# Minibinder design against a bacterial DUF971 family protein

Target sequence: MQNYIQVKKIWQENDRQLGIIWTDDRKDIFDVVVLRRKCPCALCIDEWTHEPKLKPEDVPETLRPLMIQSVGRYALNIQFDDGHTTGIYTFTYLRELADGA

Starting binder sequence: DEELIEKAKKFIREFSKELLSGKFKSYKFEKKFKKIIKKISEKKFLKLARETMEEDYSEEDIEIVLEFFEFMMRLFKFKSLKKSHFIIFKNQ

Computed backbone of the complex, before any changes:
């Protein structure tokens, strides 16, 4: 399948922000706090109802990433300083989040 | 045992379809994945996944799905580091 949005460059803009340049040369900056609030893992989203288990106000504005690593060529895992480690963010999902901002 | 294998094959097909179509969200799959990998060894699961996908998917697509399974196994504390994941940022 070659329908995936692909990434040219990923970097940490600062201790609170992640940057991506996509293969179409668009640049998006992501706040780590926003990514935490929109984490798509089963601890954060109910499998059956698809409703968030996490209230946005329970994510502090001071949240920082501890590690950001690739999952193959198509996703990121972000580990946050609140101890949350299970988020897998596909580049398609990240692009969707940027489009809705 | 044979029922478990069929359940695993169905899971692999559903996972692959969602991942390769760009609709993947891990919350849809995590609980069932954890149940399956408690009963099937890492090597056996990856072999089963490749065999299940061979009829319908390219080698490139199979590798994408296997990379996700390997990462998810590591995330849930199985040792399966065959392919490197690049660390973009680590803060101590």
């Amino acid at each position: 399948m070659q329908n995936y949005i692909q990434v040219k460059k990923i970097w940490q803009e600062n201790d609170r922000q992640l940057g991506i340049i996509w293969t179409d040369d668009r640049k998006d900056i992501f706040d780590v706090v926003v990514l935490r609030r929109k984490c798509p893992c089963a601890l954060c989203i109910d499998e059956w109802t698809h409703e968030p288990k996490l209230k946005p106000e329970d994510v502090p504005e001071t949240l920082r990433p501890l590690m950001i690593q690739s999952v193959g060529r198509y996703a990121l895992n972000i580990q946050f300083d609140d101890g949350h480690t299970t988020g897998i963010y596909t580049f398609t999902y990240l692009r969707e989040l940027a489009d809705g901002a | 045992d044979e029922e478990l294998i069929e359940k695993a094959k169905k899971f692999i097909r559903e996972f692959s379809k969602e991942l390769l179509s760009g609709k993947f969200k891990s919350y849809k799959f995590e609980k069932k994945f954890k149940k399956i990998i408690k009963k099937i060894s890492e090597k056996k699961f990856l072999k089963l996944a490749r065999e299940t996908m061979e009829e319908d998917y390219s080698e490139e697509d199979i590798e994408i799905v296997l990379e996700f399974f390997e990462f998810m196994m590591r995330l849930f504390k199985f040792k399966s580091l065959k392919k490197s994941h690049f660390i973009i940022f680590k803060n101590q």

All structures and effects on binding described here were computed, not measured.

## 1. I64F

Predicted affinity fell sharply with I64F, so the starting binder remained the template, the best design so far and the basis for the next candidate. I64, in the binder's fourth helix, had rested against target Y74. With phenylalanine the complex could not be modelled reliably, perhaps because a rigid ring needed more room than that site offered.

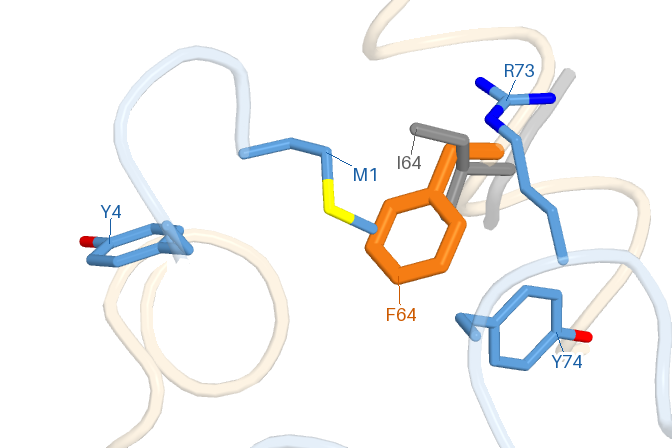
I64F near target M1, Y4, R73 and Y74, with the old side chain in gray, the new one in orange and target residues in blue. Each close-up shows one of several predicted models, with close polar atoms joined by dashes; the text follows the consensus of the predictions, so the two can differ.

## 2. L19V

L19V caused a steep fall in predicted affinity and was discarded. L19, in the binder's first helix, had no lasting contact with the target, yet the candidate had no dependable binding mode. Valine is shorter and less suited to helices than leucine, so it may have disturbed the binder's own fold.

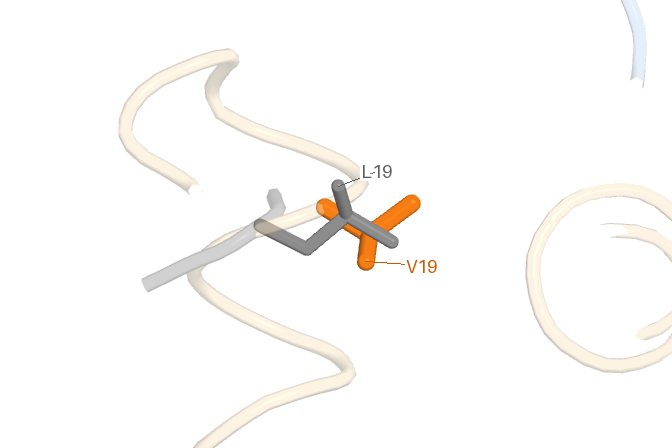
L19V, with no target residue close enough to be drawn.

## 3. E30Y

With E30Y, predicted affinity dropped far below that of the template, which was retained. E30, in the binder's second helix, had lain against target C41 and A42 and hydrogen-bonded to the A42 backbone. The candidate's placement was uncertain. A bulky tyrosine probably could not reproduce the carboxylate's fit to this loop.

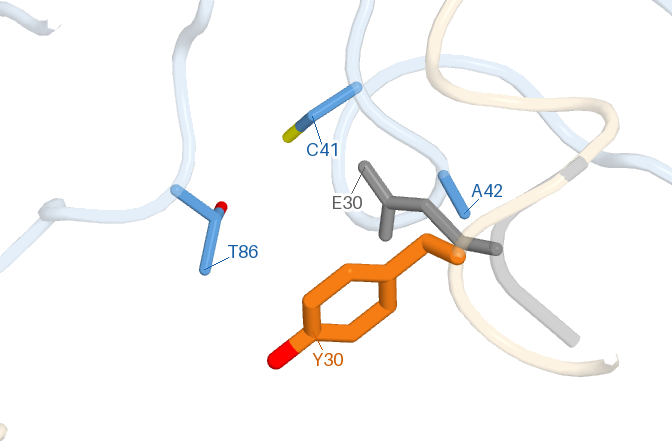
E30Y beside target C41, A42 and T86.

## 4. F71T

F71T lowered predicted affinity greatly and was not kept. From the binder's fourth helix, F71 had covered target V71, N77 and I88, whereas threonine reached only V71 and G72. Binder F68 also lost target T90, and binder L75 lost target T86. A new salt bridge from binder E67 to target R73 apparently could not make up for the missing nonpolar surface.

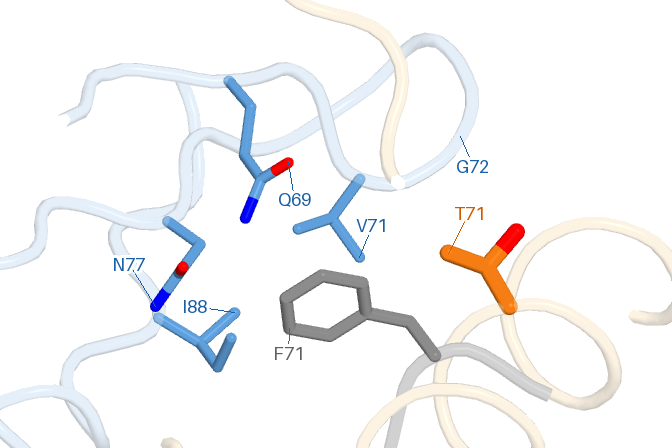
F71T among target Q69, V71, G72, N77 and I88.

## 5. F86S

Predicted affinity rose with F86S, and this candidate became the template. The binder's loop residue 86 kept its backbone-to-backbone hydrogen bond with target S70, though another bond to S70 disappeared. Binder E67 and F76 gained contact with target G72 and T86, respectively, while binder F68 left target T90. The phenylalanine ring had made no steady contact, so a small polar residue may have let the neighboring parts settle better.

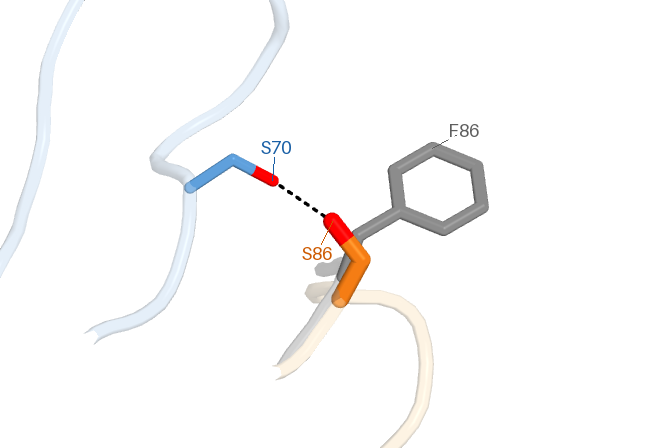
F86S next to target S70.

## 6. E67D

E67D brought a fall in predicted affinity and was set aside. In the binder's fourth helix, E67 had leaned on target G72, while aspartate only grazed target Y74. Binder K25 gained target P40 and binder F68 regained target T90, without rescuing the result. With the charge unchanged, shorter reach or aspartate's weaker helix preference was the likely cause.

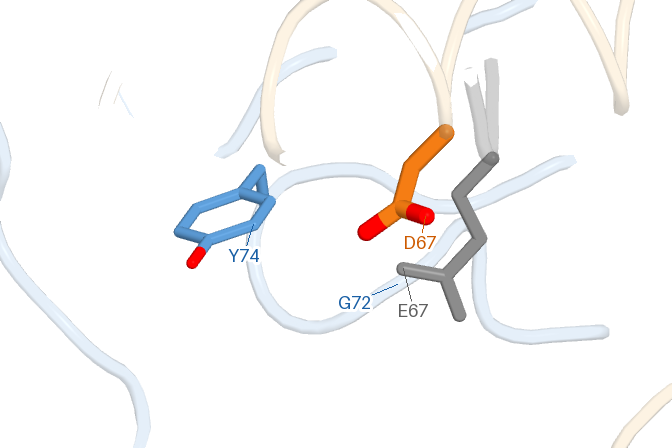
E67D near target G72 and Y74.

## 7. F24A, D61M, E67D

Together, F24A, D61M and E67D sent predicted affinity down sharply, leaving the template as it was. Binder F24, in a loop, had touched target T90 and binder E67 had touched target G72, while binder D61 had no stable partner. No trustworthy complex emerged. E67D alone had cost less, suggesting that losing the F24 ring, adding M61, or both did further harm.

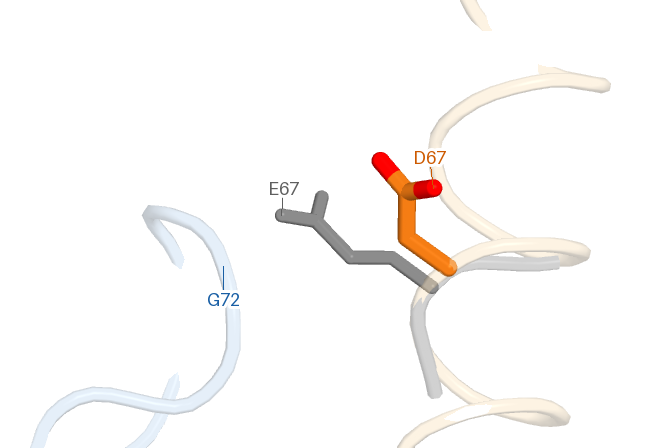
E67D near target G72, with the variant laid onto the earlier design's pose.

## 8. E30Y

Tested on the template carrying S86, E30Y again produced a large fall in predicted affinity and was dropped. Binder E30 had still been touching target C41 and A42 and bonding to the A42 backbone, and the tyrosine version again lacked a reliable placement. The repeat supported a preference for a slimmer hydrogen-bond acceptor here.

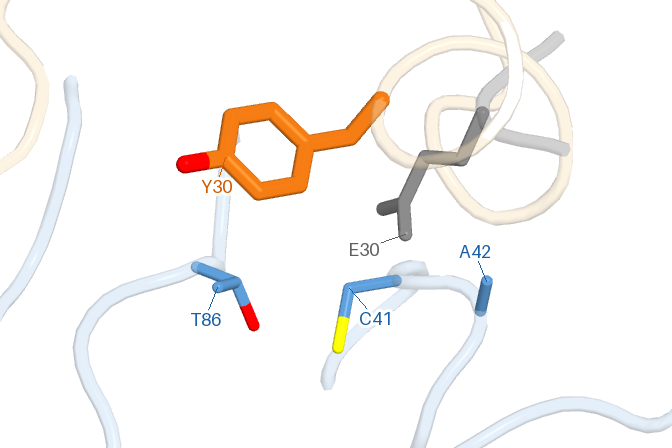
E30Y alongside target C41, A42 and T86.

## 9. L20W

Predicted affinity plunged with L20W, and the template stood. L20, in the binder's first helix, had only brushed target M1, and the model could not place the candidate with confidence. So faint a contact explained little, though tryptophan may have crowded the target's N-terminus or the binder itself.

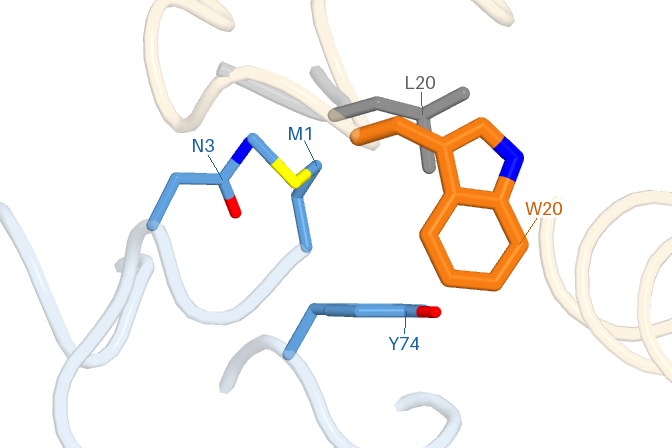
L20W near target M1, N3 and Y74.

## 10. L19K, K31Q, F89I

The combination of L19K, K31Q and F89I was rejected after a steep fall in predicted affinity. In the template, binder L19 had no steady partner, binder K31 sat near the like-charged target K53, and binder F89 lightly touched target Q12, L66 and M67. The candidate's binding mode was unresolved. Any relief of charge repulsion was apparently outweighed, possibly by replacing L19, which had already proved sensitive.

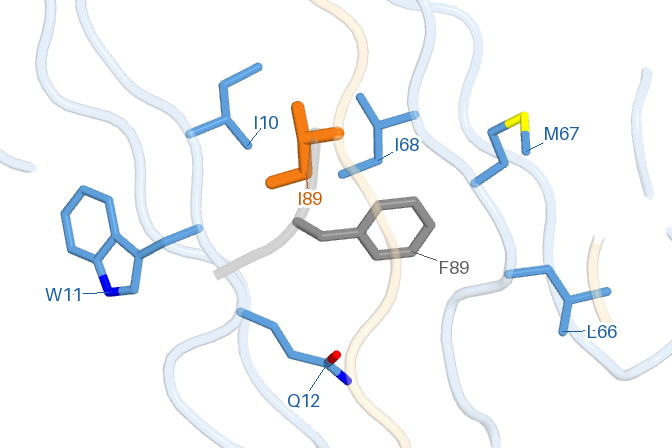
F89I near target I10, W11, Q12, L66, M67 and I68.

## 11. F71Y, F89K, N91Y

F71Y, F89K and N91Y left predicted affinity far lower and were not carried forward. Binder Y71 hydrogen-bonded to target Q69 and N77 and kept target V71, but lost target I88. In the binder's terminal strand, K89 only skimmed target Q69, and Y91 traded a faint contact with target Q12 for V7, I10 and F91. The binder shifted, and its I88 lost the backbone hydrogen bond to target I68. Disrupted strand pairing may have outweighed the new contacts, though no single change could be blamed.

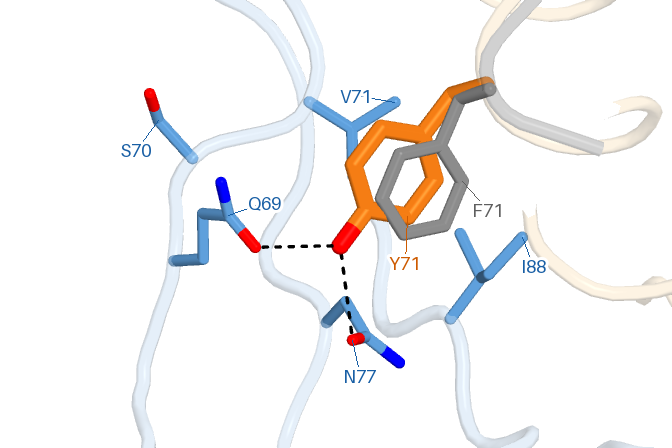
F71Y among target Q69, S70, V71, N77 and I88.

## 12. L19A, S26Y, S86F

A large fall in predicted affinity followed L19A, S26Y and S86F, so none was kept. Binder S26 had hydrogen-bonded to the backbone of target P40, and binder S86 had paired with target S70. No credible complex was obtained. Each change was a plausible liability: alanine shortened the noncontacting L19, tyrosine put bulk against a target loop, and S86F undid an earlier gain.

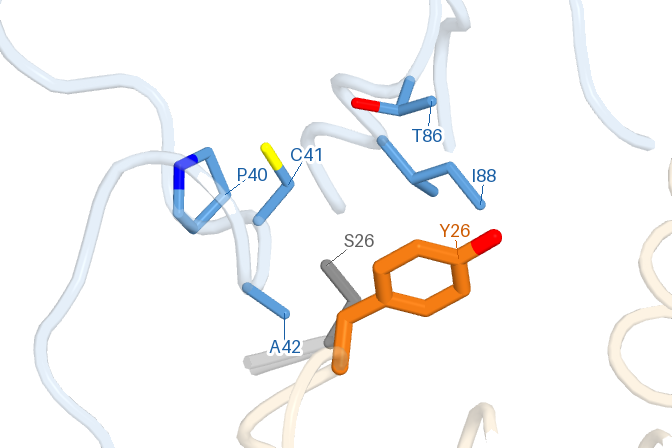
S26Y near target P40, C41, A42, T86 and I88.

## 13. L20M, L75V, L81K

Predicted affinity fell with L20M, L75V and L81K, and the template was unchanged. Binder M20 grazed target M1 and N3, little different from leucine. In the binder's fourth helix, V75 kept target T86 but no longer reached target I88, and in the following loop K81 gave up leucine's contact with target Q69. Reduced nonpolar coverage was a plausible cause, but the changes were not tested separately.

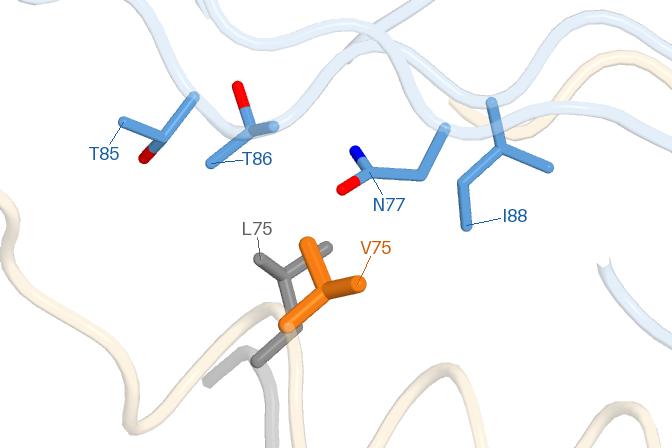
L75V near target N77, T85, T86 and I88.

## 14. S26Q, K32R, I88L

S26Q, K32R and I88L raised predicted affinity, and all three entered the template. Where binder S26 had bonded to the target P40 backbone, the longer Q26 lay against target P40, C41 and I88 and hydrogen-bonded to the backbones of target T86 and I88. Binder L88 kept the backbone pairing with target I68 and exchanged contact with target I10 for I68, Q69 and S70. Binder residue 32 had no steady contact before or after.

Elsewhere, binder K31, F68 and F89 gained target A42, T90 and W11, respectively, while binder Y27 lost target C41, A42 and E47. Glutamine's bridging of two target loops offered an attractive explanation, but its contribution was not isolated.

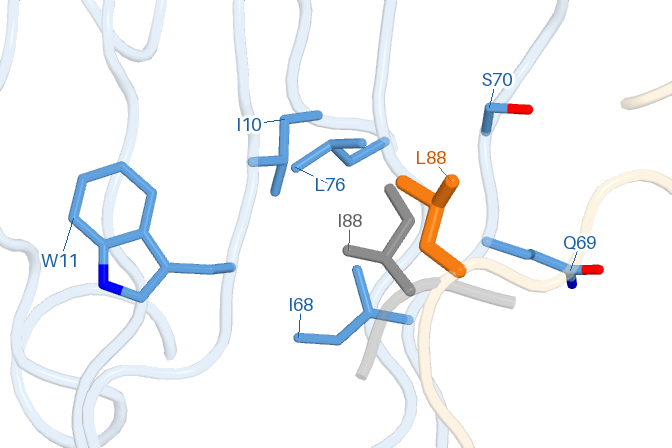
I88L near target I10, W11, I68, Q69, S70 and L76.

## 15. K31R

Predicted affinity held about level with K31R, which was not adopted. In the binder's second helix, lysine had touched target A42 and sat close to the positive target K53. Arginine instead formed a salt bridge with target E47. Exposed salt bridges often add little because they compete with water, and the lost A42 contact may have offset any gain.

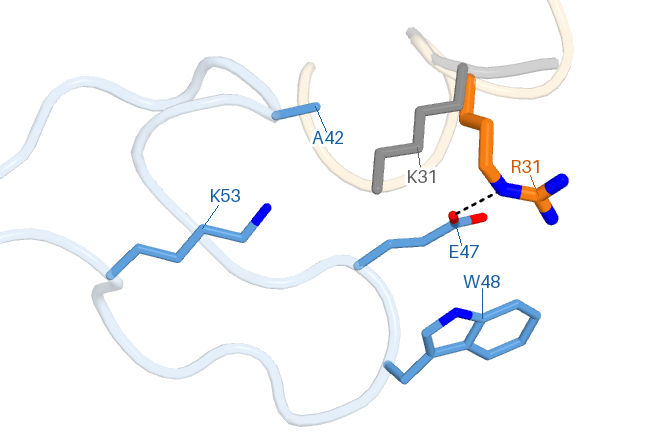
K31R near target A42, E47, W48 and K53.

## 16. Q26M, F68V, F89Q

With Q26M, F68V and F89Q, predicted affinity fell heavily, and the template was retained. Binder M26 still touched target C41 and I88 but could not make glutamine's hydrogen bonds. Binder V68 kept only V71 of the target patch formed by V71, Y74, A75 and T90. Binder Q89 lost phenylalanine's contacts with target I10, W11, L18 and I68, along with the backbone pairing to I68. The backbone bond to target S70 also moved from binder S86 to H85. Several anchors weakened at once, so the loss could not be apportioned.

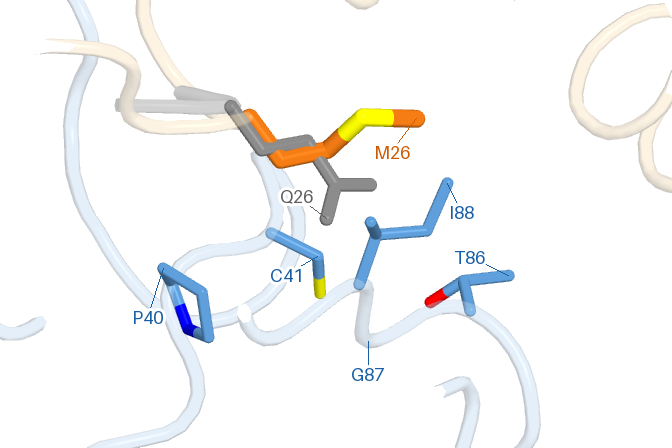
Q26M near target P40, C41, T86, G87 and I88.

## 17. S21Y, K28R, M72N

S21Y, K28R and M72N cut predicted affinity severely and were discarded. Binder S21 had hydrogen-bonded through its backbone to target N3, whereas Y21 merely brushed target M1. Binder residues 28 and 72 stayed in marginal contact with target H50 and I88, respectively. Binder F68 and F76 lost target T90 and T86, and binder S86 lost a bond to target S70. These scattered losses suggested looser seating, perhaps because asparagine suited the fourth helix poorly.

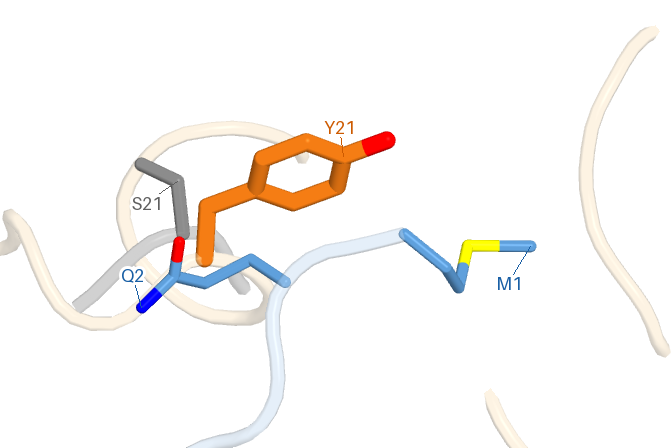
S21Y near target M1 and Q2.

## 18. E30D, E60K, L75H

Predicted affinity was much lower with E30D, E60K and L75H, so the template stayed. Binder D30 preserved glutamate's contact and hydrogen bond with target A42, and binder residue 60 remained without a steady partner. Binder H75 kept target T86 and bonded to the target T85 backbone, but lost target I88. Binder K25 also lost target Y93 and its salt bridge to target E96. Those losses may have mattered more than the new contacts from binder K28 and M72 to target H50 and I88.

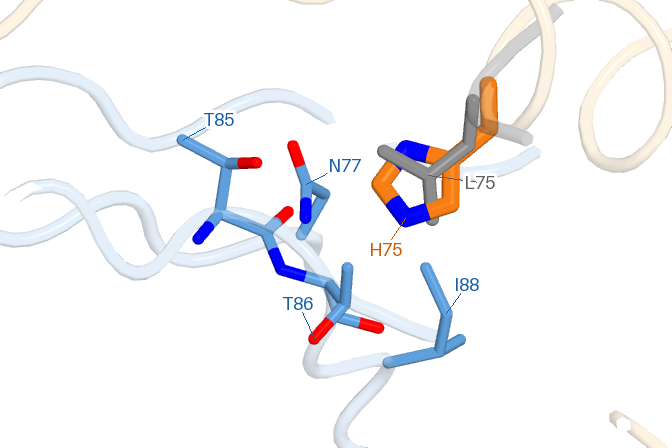
L75H near target N77, T85, T86 and I88.

## 19. E60L, F89M, N91F

E60L, F89M and N91F left predicted affinity essentially unchanged and were not taken up. Binder L60 came just within reach of target R73. Binder M89 retained target I10, W11 and the I68 pairing, but lost Q12 and L18. Binder F91 kept its backbone pairing with target L66 and replaced asparagine's hydrogen bonds to target Q12 and P65 with broad contact across Q12, L18 and P65 through I68. The larger residue at 91 may have compensated for the smaller one at 89.

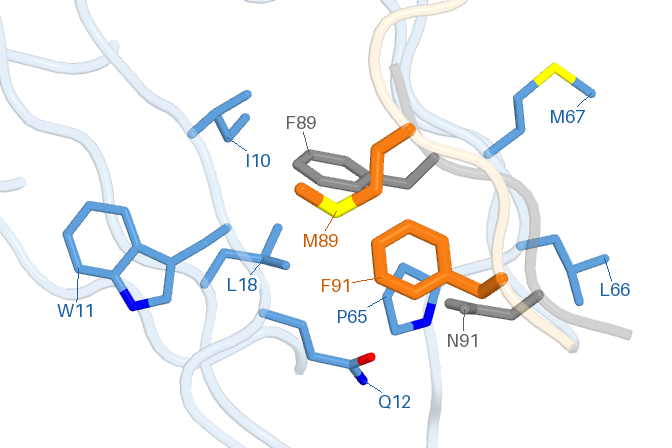
F89M and N91F near target I10, W11, Q12, L18, P65, L66 and M67.

## Final design

Candidate 14 was the best overall, carrying S26Q, K32R, F86S and I88L. Its predicted affinity was far above that of the starting binder, and its interface was modelled with confidence.

Final sequence: DEELIEKAKKFIREFSKELLSGKFKQYKFEKRFKKIIKKISEKKFLKLARETMEEDYSEEDIEIVLEFFEFMMRLFKFKSLKKSHSILFKNQ

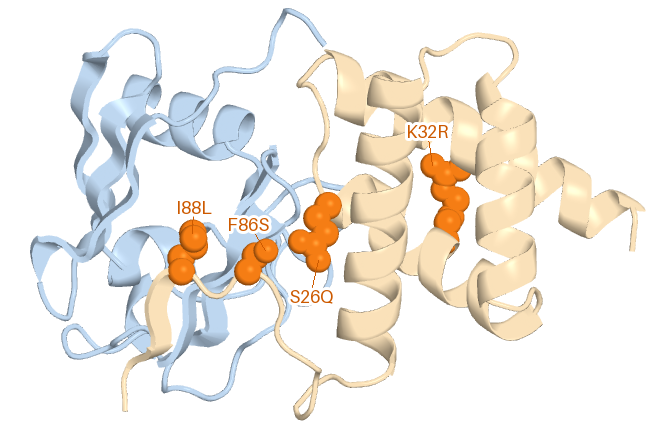
The final complex, with the target in pale blue, the binder in pale orange and side chains that differ from the start as orange spheres.

## What the target wants from a binder

The predictions favored nonpolar coverage from the binder's fourth helix: I64 against target Y74, aromatic F68 and F71 around target V71, and L75 across target T86 and I88. They also favored backbone pairing from binder S86, L88, F89 and N91 along target L66 to S70, with a small polar residue at 86 and a sizeable hydrophobic one at 89.

At the target's P40–A42 loop, the favored arrangement had binder Q26 and E30 supplying hydrogen bonds and Y27 lying against P40, with binder K25 nearby pairing with target E96. Support for Q26, L75, F68, L88 and F89 came only from combined changes.

The predictions argued against large rings at binder positions 20, 30 and 64, shortening binder F71 or E67, and replacing binder L19 despite its lack of target contact. New salt bridges or hydrogen bonds did not raise predicted affinity in candidates that gave up nonpolar coverage by the fourth helix or strand pairing.